Student: The target is a PIN domain-containing protein from Burkholderiaceae: MVVFDAGVLISLLTPRKTELHKRERLDFLVRTLRQARTKILIPTPALSELLVHAPDLADEFSRSSGFEVVPFDQRAAIECSLSIRTALSTGNKKGKQNAAWSKVKFDHQIVAIARSRLATCIYSDDTGLRNFARSIGLHAISTDELPEDPSRAQGQLDLDEQRS

The starting nanobody is: ELQLVESGGGLVQAGGSLTVSCAASGDISRYNYVGWSRQAPGKERELVAEIYYNGVTRYADTVKGRFTISRDNAKNTLYLQMNSLKPEDTAMYYCAARNILYDDDRSLHWGQGTQVTVSG

Tutor: All structures and binding effects here are computed predictions, so experiments could show something different.

Student: Numbering each chain sequentially, the first round swaps the binder's arginine 98 to glutamate, in CDR3. What happens?

Tutor: Arg98 forms salt bridges with target Asp27 and Glu161, but sits near the positive Arg23 and Arg31. Predicted affinity holds about level, so the starting design remains the parent, the best so far. Glu98 loses those bridges and faces the negative Asp27. With both charges nearby, reversal may just exchange one repulsion for another.

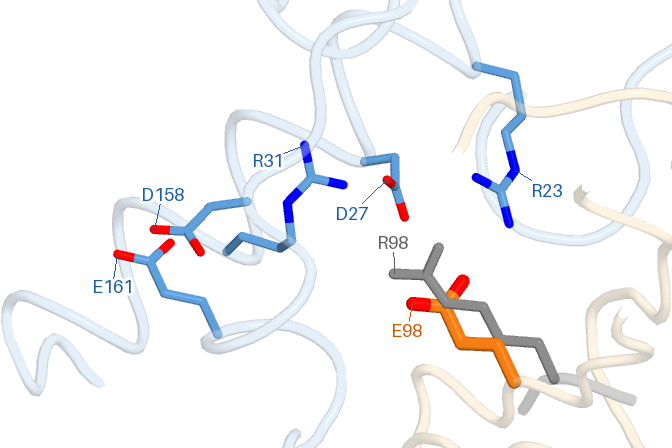
Arginine 98 to glutamate, with the old side chain gray, the new one orange, and target Arg23, Asp27, Arg31 and Glu161 blue. Here and below, any dashes link polar atoms that lie close in one sampled model; some don't hold up in repeat predictions, and the text doesn't count them.

Student: What about arginine 98 to leucine?

Tutor: This removes the charge behind the same bridges and repulsions. Predicted affinity falls. The binder shifts, and Leu98 only grazes target Asp27 and Gln154. A hydrocarbon probably has little to offer this polar patch.

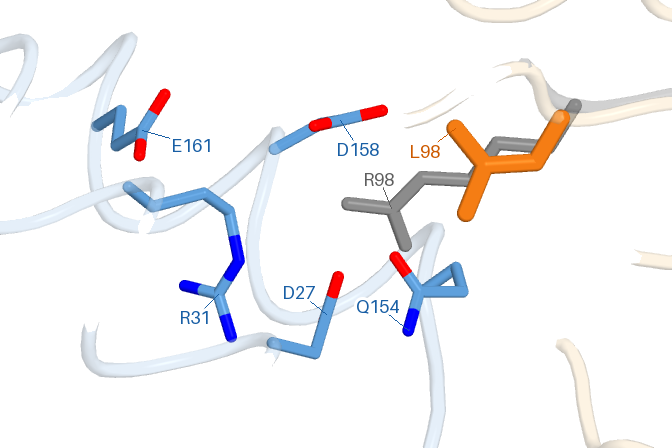
Arginine 98 to leucine, near target Asp27, Arg31, Gln154 and Glu161.

Student: And valine 34 to leucine, in CDR1?

Tutor: Val34 has no lasting contact with the target. Predicted affinity is essentially unchanged, and the parent stays. Leu34 makes none either, which may be why the extra carbon matters little.

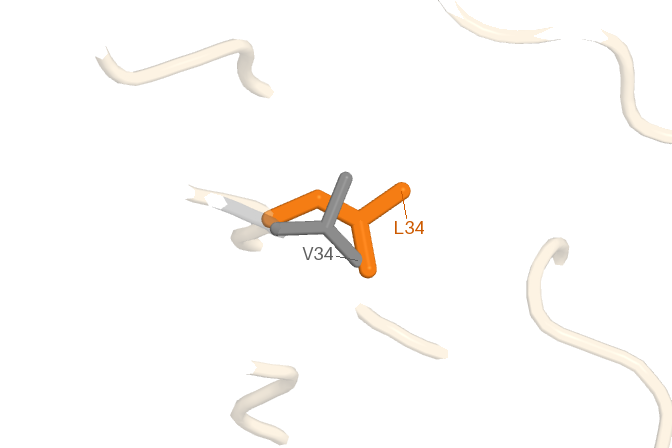
Valine 34 to leucine, with no target residue close enough to draw.

Student: How does isoleucine 100 to tryptophan fare?

Tutor: In CDR3, Ile100 rests against target Leu12, Asp27 and Val30, while its backbone hydrogen-bonds to Arg34. Predicted affinity falls sharply. The variant cannot be placed reliably, so its contacts are unknown. The bulky indole may not fit the space isoleucine occupies.

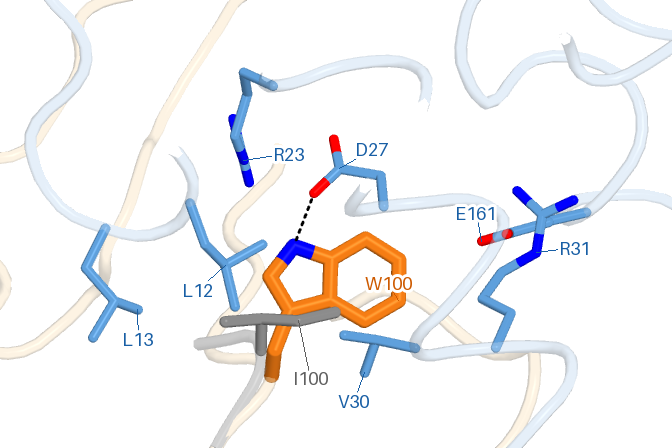
Isoleucine 100 to tryptophan, among target Leu12, Leu13, Asp27 and Val30.

Student: Next door, what does leucine 101 to phenylalanine do?

Tutor: Leu101 lies among target Leu13, Glu60, Phe61 and Phe67, with a backbone hydrogen bond to Arg34. Predicted affinity rises, and this becomes the parent. In a shifted pose, Phe101 keeps that packing and adds target Leu57 and Ser64, and its backbone now bonds to Ser64, Ser65 and Gly66. The ring probably fills this largely hydrophobic pocket better, outweighing the hydrogen bonds that binder Asn99 and Tyr102 lose to target Glu60.

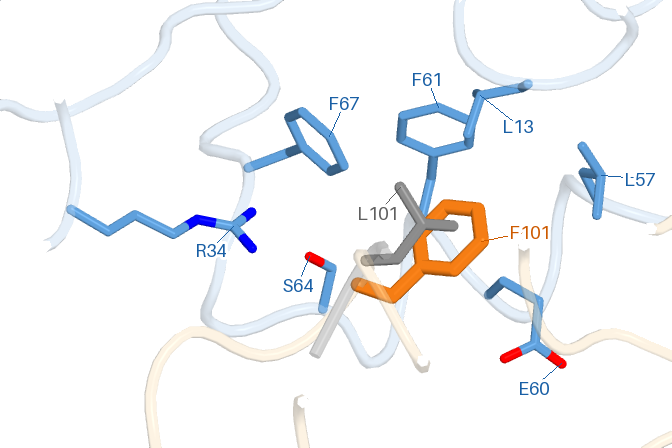
Leucine 101 to phenylalanine, with target Leu13, Leu57, Phe61, Ser64 and Phe67.

Student: With Phe101 in place, what comes of tyrosine 33 to tryptophan?

Tutor: Tyr33, in CDR1, leans on target Arg23. The swap makes predicted affinity fall. Trp33 touches target Leu157 instead, and binder Arg30 loses its hold on target Asp56. The larger ring seems to unsettle the way CDR1 sits.

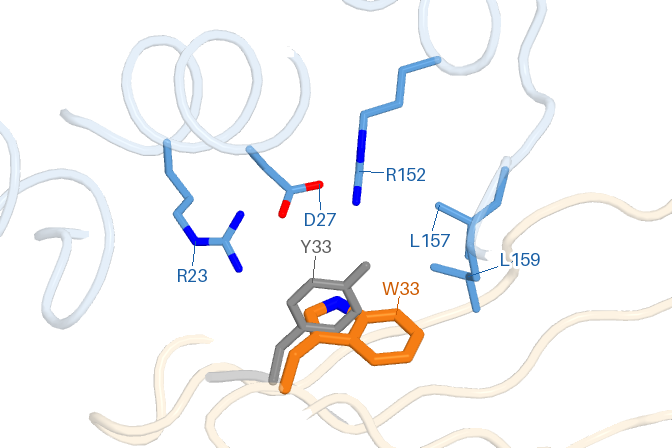
Tyrosine 33 to tryptophan, beside target Arg23, Asp27 and Leu157.

Student: What about serine 107 to glycine, in CDR3?

Tutor: Ser107 makes no consistent target contact. Predicted affinity falls. Gly107 also stays clear, so direct contacts do not explain this. Binder Asn32 loses hydrogen bonds to target Leu12 and Arg23, and a floppier CDR3 might be responsible, but that is a guess.

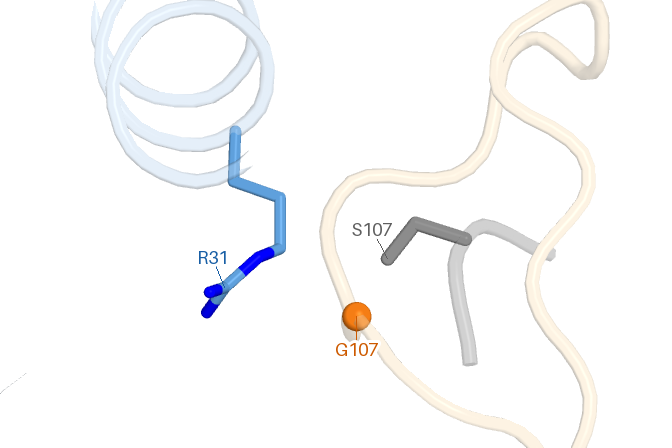
Serine 107 to glycine near target Arg31, with the old binder laid onto the new pose.

Student: And arginine 98 to tyrosine?

Tutor: In this parent, Arg98 pairs with target Asp27 and lies against Arg31, with Arg34 also close. Here predicted affinity falls. Tyr98 merely brushes target Arg23, Asp27, Val30 and Arg34. Both uncharged replacements do worse while glutamate is tolerated, suggesting that this spot suits a charged side chain and that the Asp27 bridge alone is not the explanation.

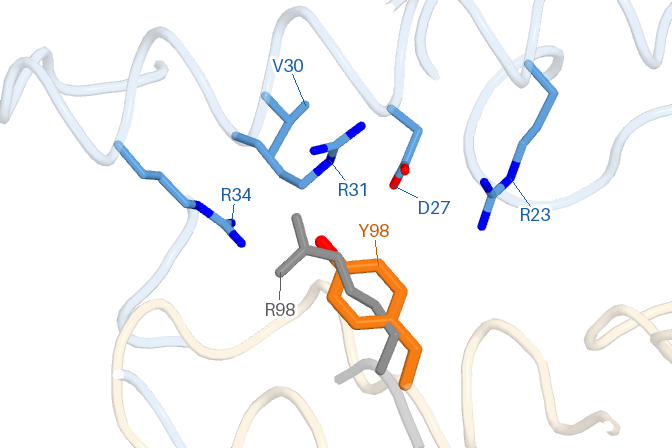
Arginine 98 to tyrosine, amid target Arg23, Asp27, Val30, Arg31 and Arg34.

Student: In CDR2, what happens with tyrosine 52 to threonine?

Tutor: Tyr52 contacts target Pro15, Leu20 and Arg23, hydrogen-bonding to the arginine. Predicted affinity rises, and Thr52 joins the parent. It still touches Pro15 and Arg23. Binder Glu50 moves its salt bridge from target Arg152 to Arg23, and binder Arg30 gains one with target Glu60. Removing the ring plausibly lets Arg23 reach a charged partner.

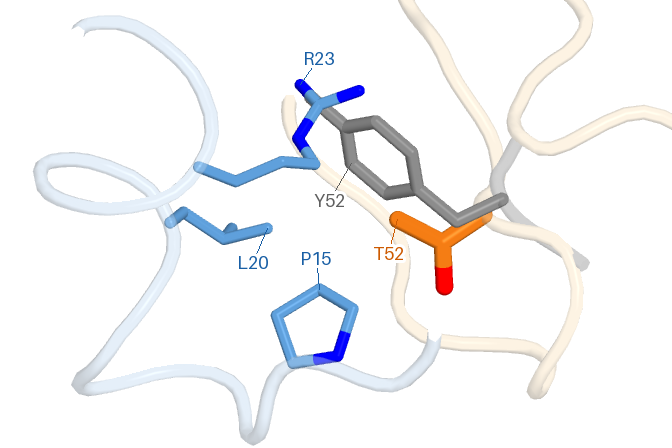
Tyrosine 52 to threonine, against target Pro15, Leu20 and Arg23.

Student: How about arginine 58 to asparagine?

Tutor: Arg58, also in CDR2, lies along target Leu20 and forms a salt bridge with Glu24, near the positive Arg23. Predicted affinity hardly moves, so the parent keeps arginine. Asn58 still touches Leu20 and hydrogen-bonds to Glu24. That bond, with less repulsion, may make up for the bridge.

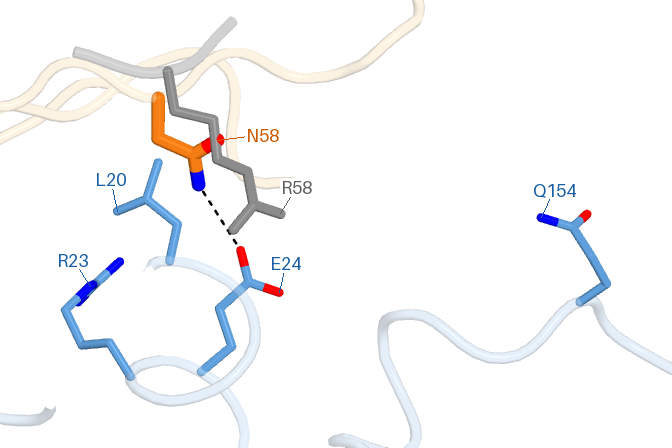
Arginine 58 to asparagine, by target Leu20, Arg23 and Glu24.

Student: What does tyrosine 53 to leucine give?

Tutor: From CDR2, Tyr53 spans target Thr14, Ala54 and Leu57 and hydrogen-bonds to Asp56. It gives a fall in predicted affinity. Leu53 retains only Leu57, probably because it lacks the ring's reach and its hydroxyl.

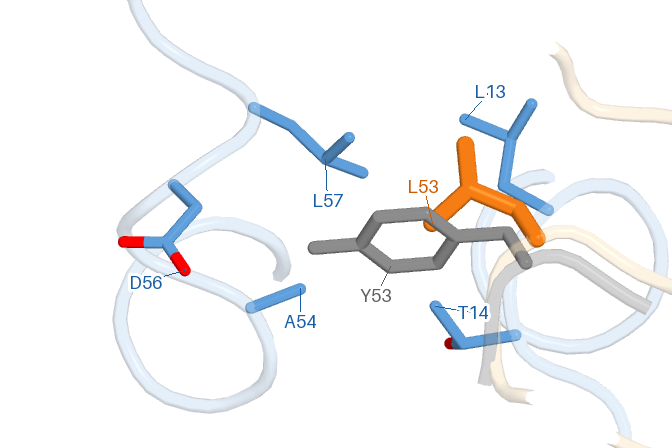
Tyrosine 53 to leucine, with target Thr14, Ala54, Asp56 and Leu57.

Student: And isoleucine 100 to glutamine?

Tutor: Ile100 now nestles against target Leu12, Val30 and Phe67, its backbone still bonded to Arg34. Predicted affinity falls steeply. The pose changes, and Gln100 only skims target Leu13, Val30, Arg34 and Phe67. An amide probably suits this greasy surface poorly. Together with the tryptophan round, this suggests that both shape and hydrophobicity matter.

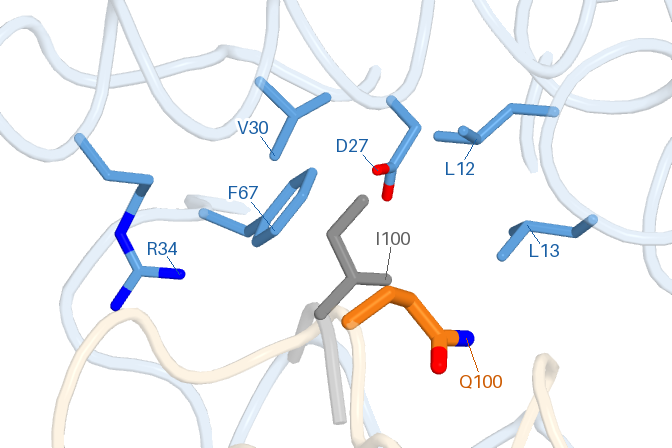
Isoleucine 100 to glutamine, among target Leu12, Leu13, Val30, Arg34 and Phe67.

Student: What follows from aspartate 103 to isoleucine?

Tutor: Asp103, in CDR3, touches target Arg34, Ser65 and Gly66, bonding to Ser65 through both backbone and side chain. Predicted affinity falls with this swap. Ile103 keeps the backbone bond but loses the side-chain bond and the Gly66 contact. This polar site appears to prefer a hydrogen-bond acceptor.

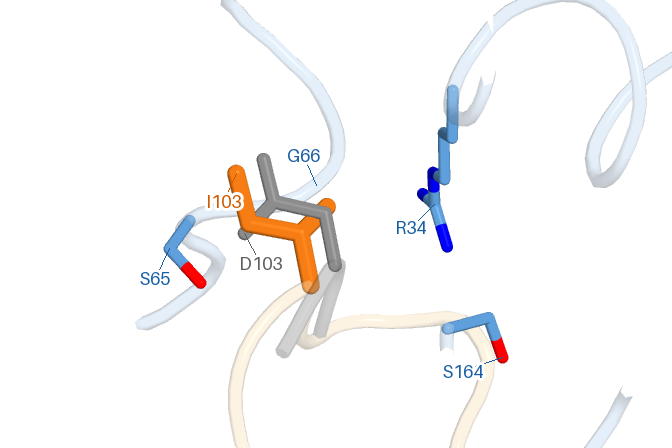
Aspartate 103 to isoleucine, next to target Arg34, Ser65 and Gly66.

Student: What about glutamate 50 to tryptophan, in CDR2?

Tutor: Glu50 forms the salt bridge to target Arg23, close to the negative Glu24. There is a large fall in predicted affinity. Trp50 finds no stable target contact, the binder moves, and its Ile100 leaves target Val30. Both the lost charge and the added bulk could contribute.

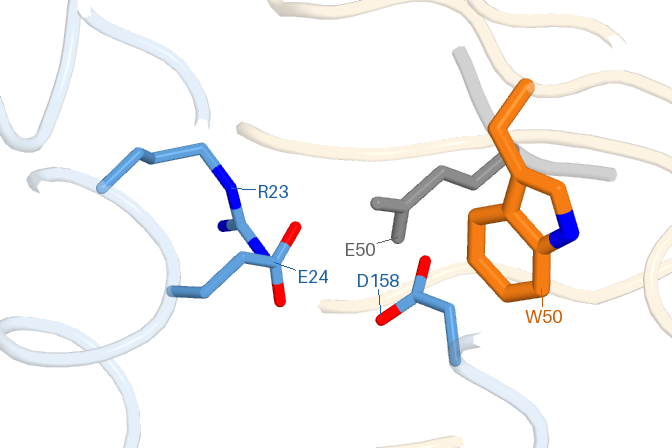
Glutamate 50 to tryptophan, near target Arg23, Glu24 and Asp158.

Student: How does asparagine 54 to histidine turn out?

Tutor: Asn54, in CDR2, sits against target Thr14 and hydrogen-bonds to the backbone of Thr14 and Pro15. Predicted affinity falls a long way. In an altered pose, His54 still touches Thr14 but bonds to the backbone of target His53 instead. The small amide likely has a geometry that the ring cannot copy.

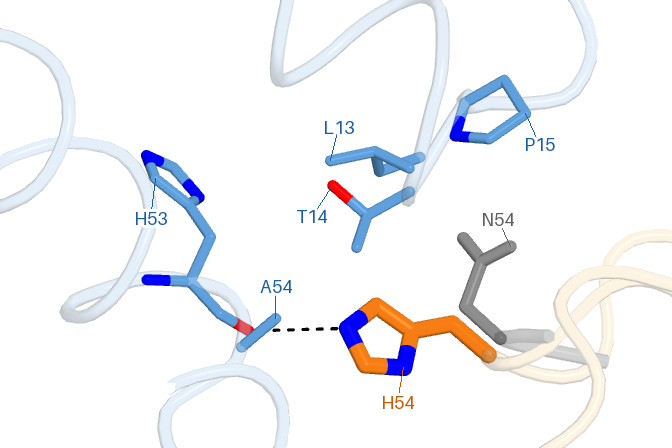
Asparagine 54 to histidine, with target Thr14, Pro15 and His53.

Student: And asparagine 32 to threonine, in CDR1?

Tutor: In this parent, Asn32 makes only glancing contact with target Leu13 and Asp27. Predicted affinity rises, and the swap is carried forward. Thr32 lightly touches target Leu12 and Leu13, while binder Ile100 gains packing against target Asp27. These small changes do not clearly explain the gain, though the branched side chain may help settle the loops.

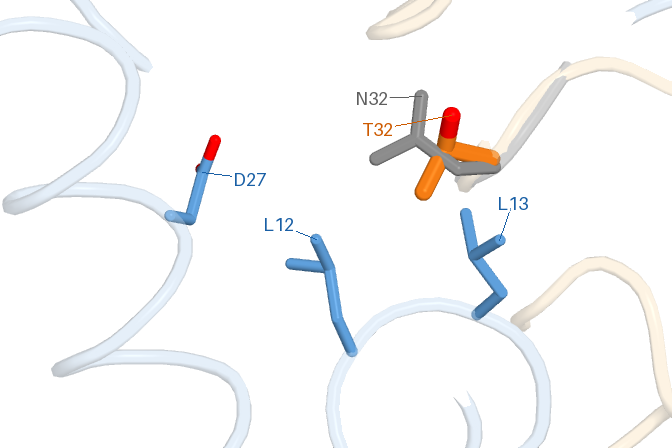
Asparagine 32 to threonine, beside target Leu12, Leu13 and Asp27.

Student: What happens with valine 56 to phenylalanine?

Tutor: Val56, in CDR2, fits against target Arg16, Lys17 and Leu20. Predicted affinity falls heavily. Phe56 touches the same residues, but binder Arg30 loses its bridge to target Asp59 and its packing with Glu60, and binder Ile100 loses target Asp27. The ring may act as a wedge, loosening contacts farther away.

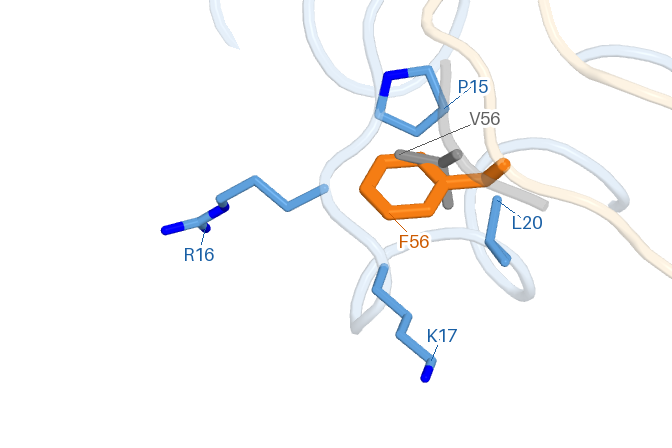
Valine 56 to phenylalanine, against target Pro15, Arg16, Lys17 and Leu20.

Student: Which design is best overall?

Tutor: The one combining leucine 101 to phenylalanine, tyrosine 52 to threonine and asparagine 32 to threonine. Its predicted affinity is far above the starting design's, and its interface is modelled with confidence.

Its sequence is: ELQLVESGGGLVQAGGSLTVSCAASGDISRYTYVGWSRQAPGKERELVAEITYNGVTRYADTVKGRFTISRDNAKNTLYLQMNSLKPEDTAMYYCAARNIFYDDDRSLHWGQGTQVTVSG

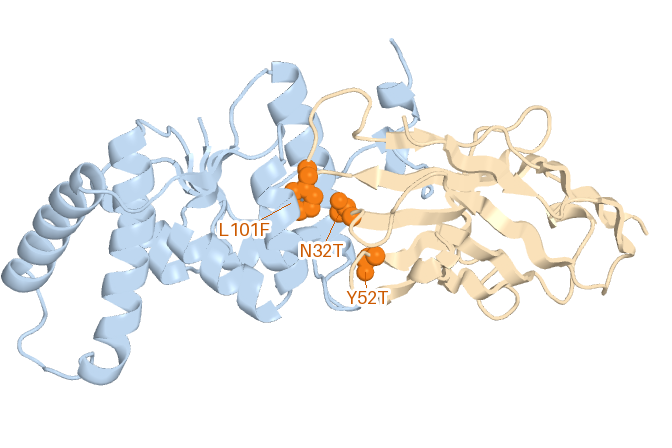
The whole final complex, with the target pale blue, the binder pale orange and the side chains that differ from the start as orange spheres.

Student: So what does this target want from a binder?

Tutor: The predictions favor a fitted hydrophobic pair in CDR3: isoleucine at 100 against target Leu12, Val30 and Phe67, and phenylalanine at 101 among target Leu13, Leu57, Phe61 and Phe67. Around them, the loop's backbone bonds to target Arg34 and Ser64 through Gly66. Binder position 103 appears to want an acceptor for target Ser65, and position 98 a charged side chain.

In CDR2, they favor glutamate at 50 for target Arg23, a small threonine at 52, tyrosine's reach at 53, asparagine at 54 for the target backbone at Thr14 and Pro15, and a compact valine at 56. Position 58 accepts arginine or asparagine facing target Glu24. In CDR1, threonine is preferred at 32 and tyrosine at 33.

The predictions argue against extra bulk at binder positions 33, 50, 54, 56 and 100, a polar side chain at 100, hydrophobic replacements for the charges at 98 and 103, and glycine at 107. A larger side chain pays off here only at 101, where a hydrophobic pocket seems to have room for it.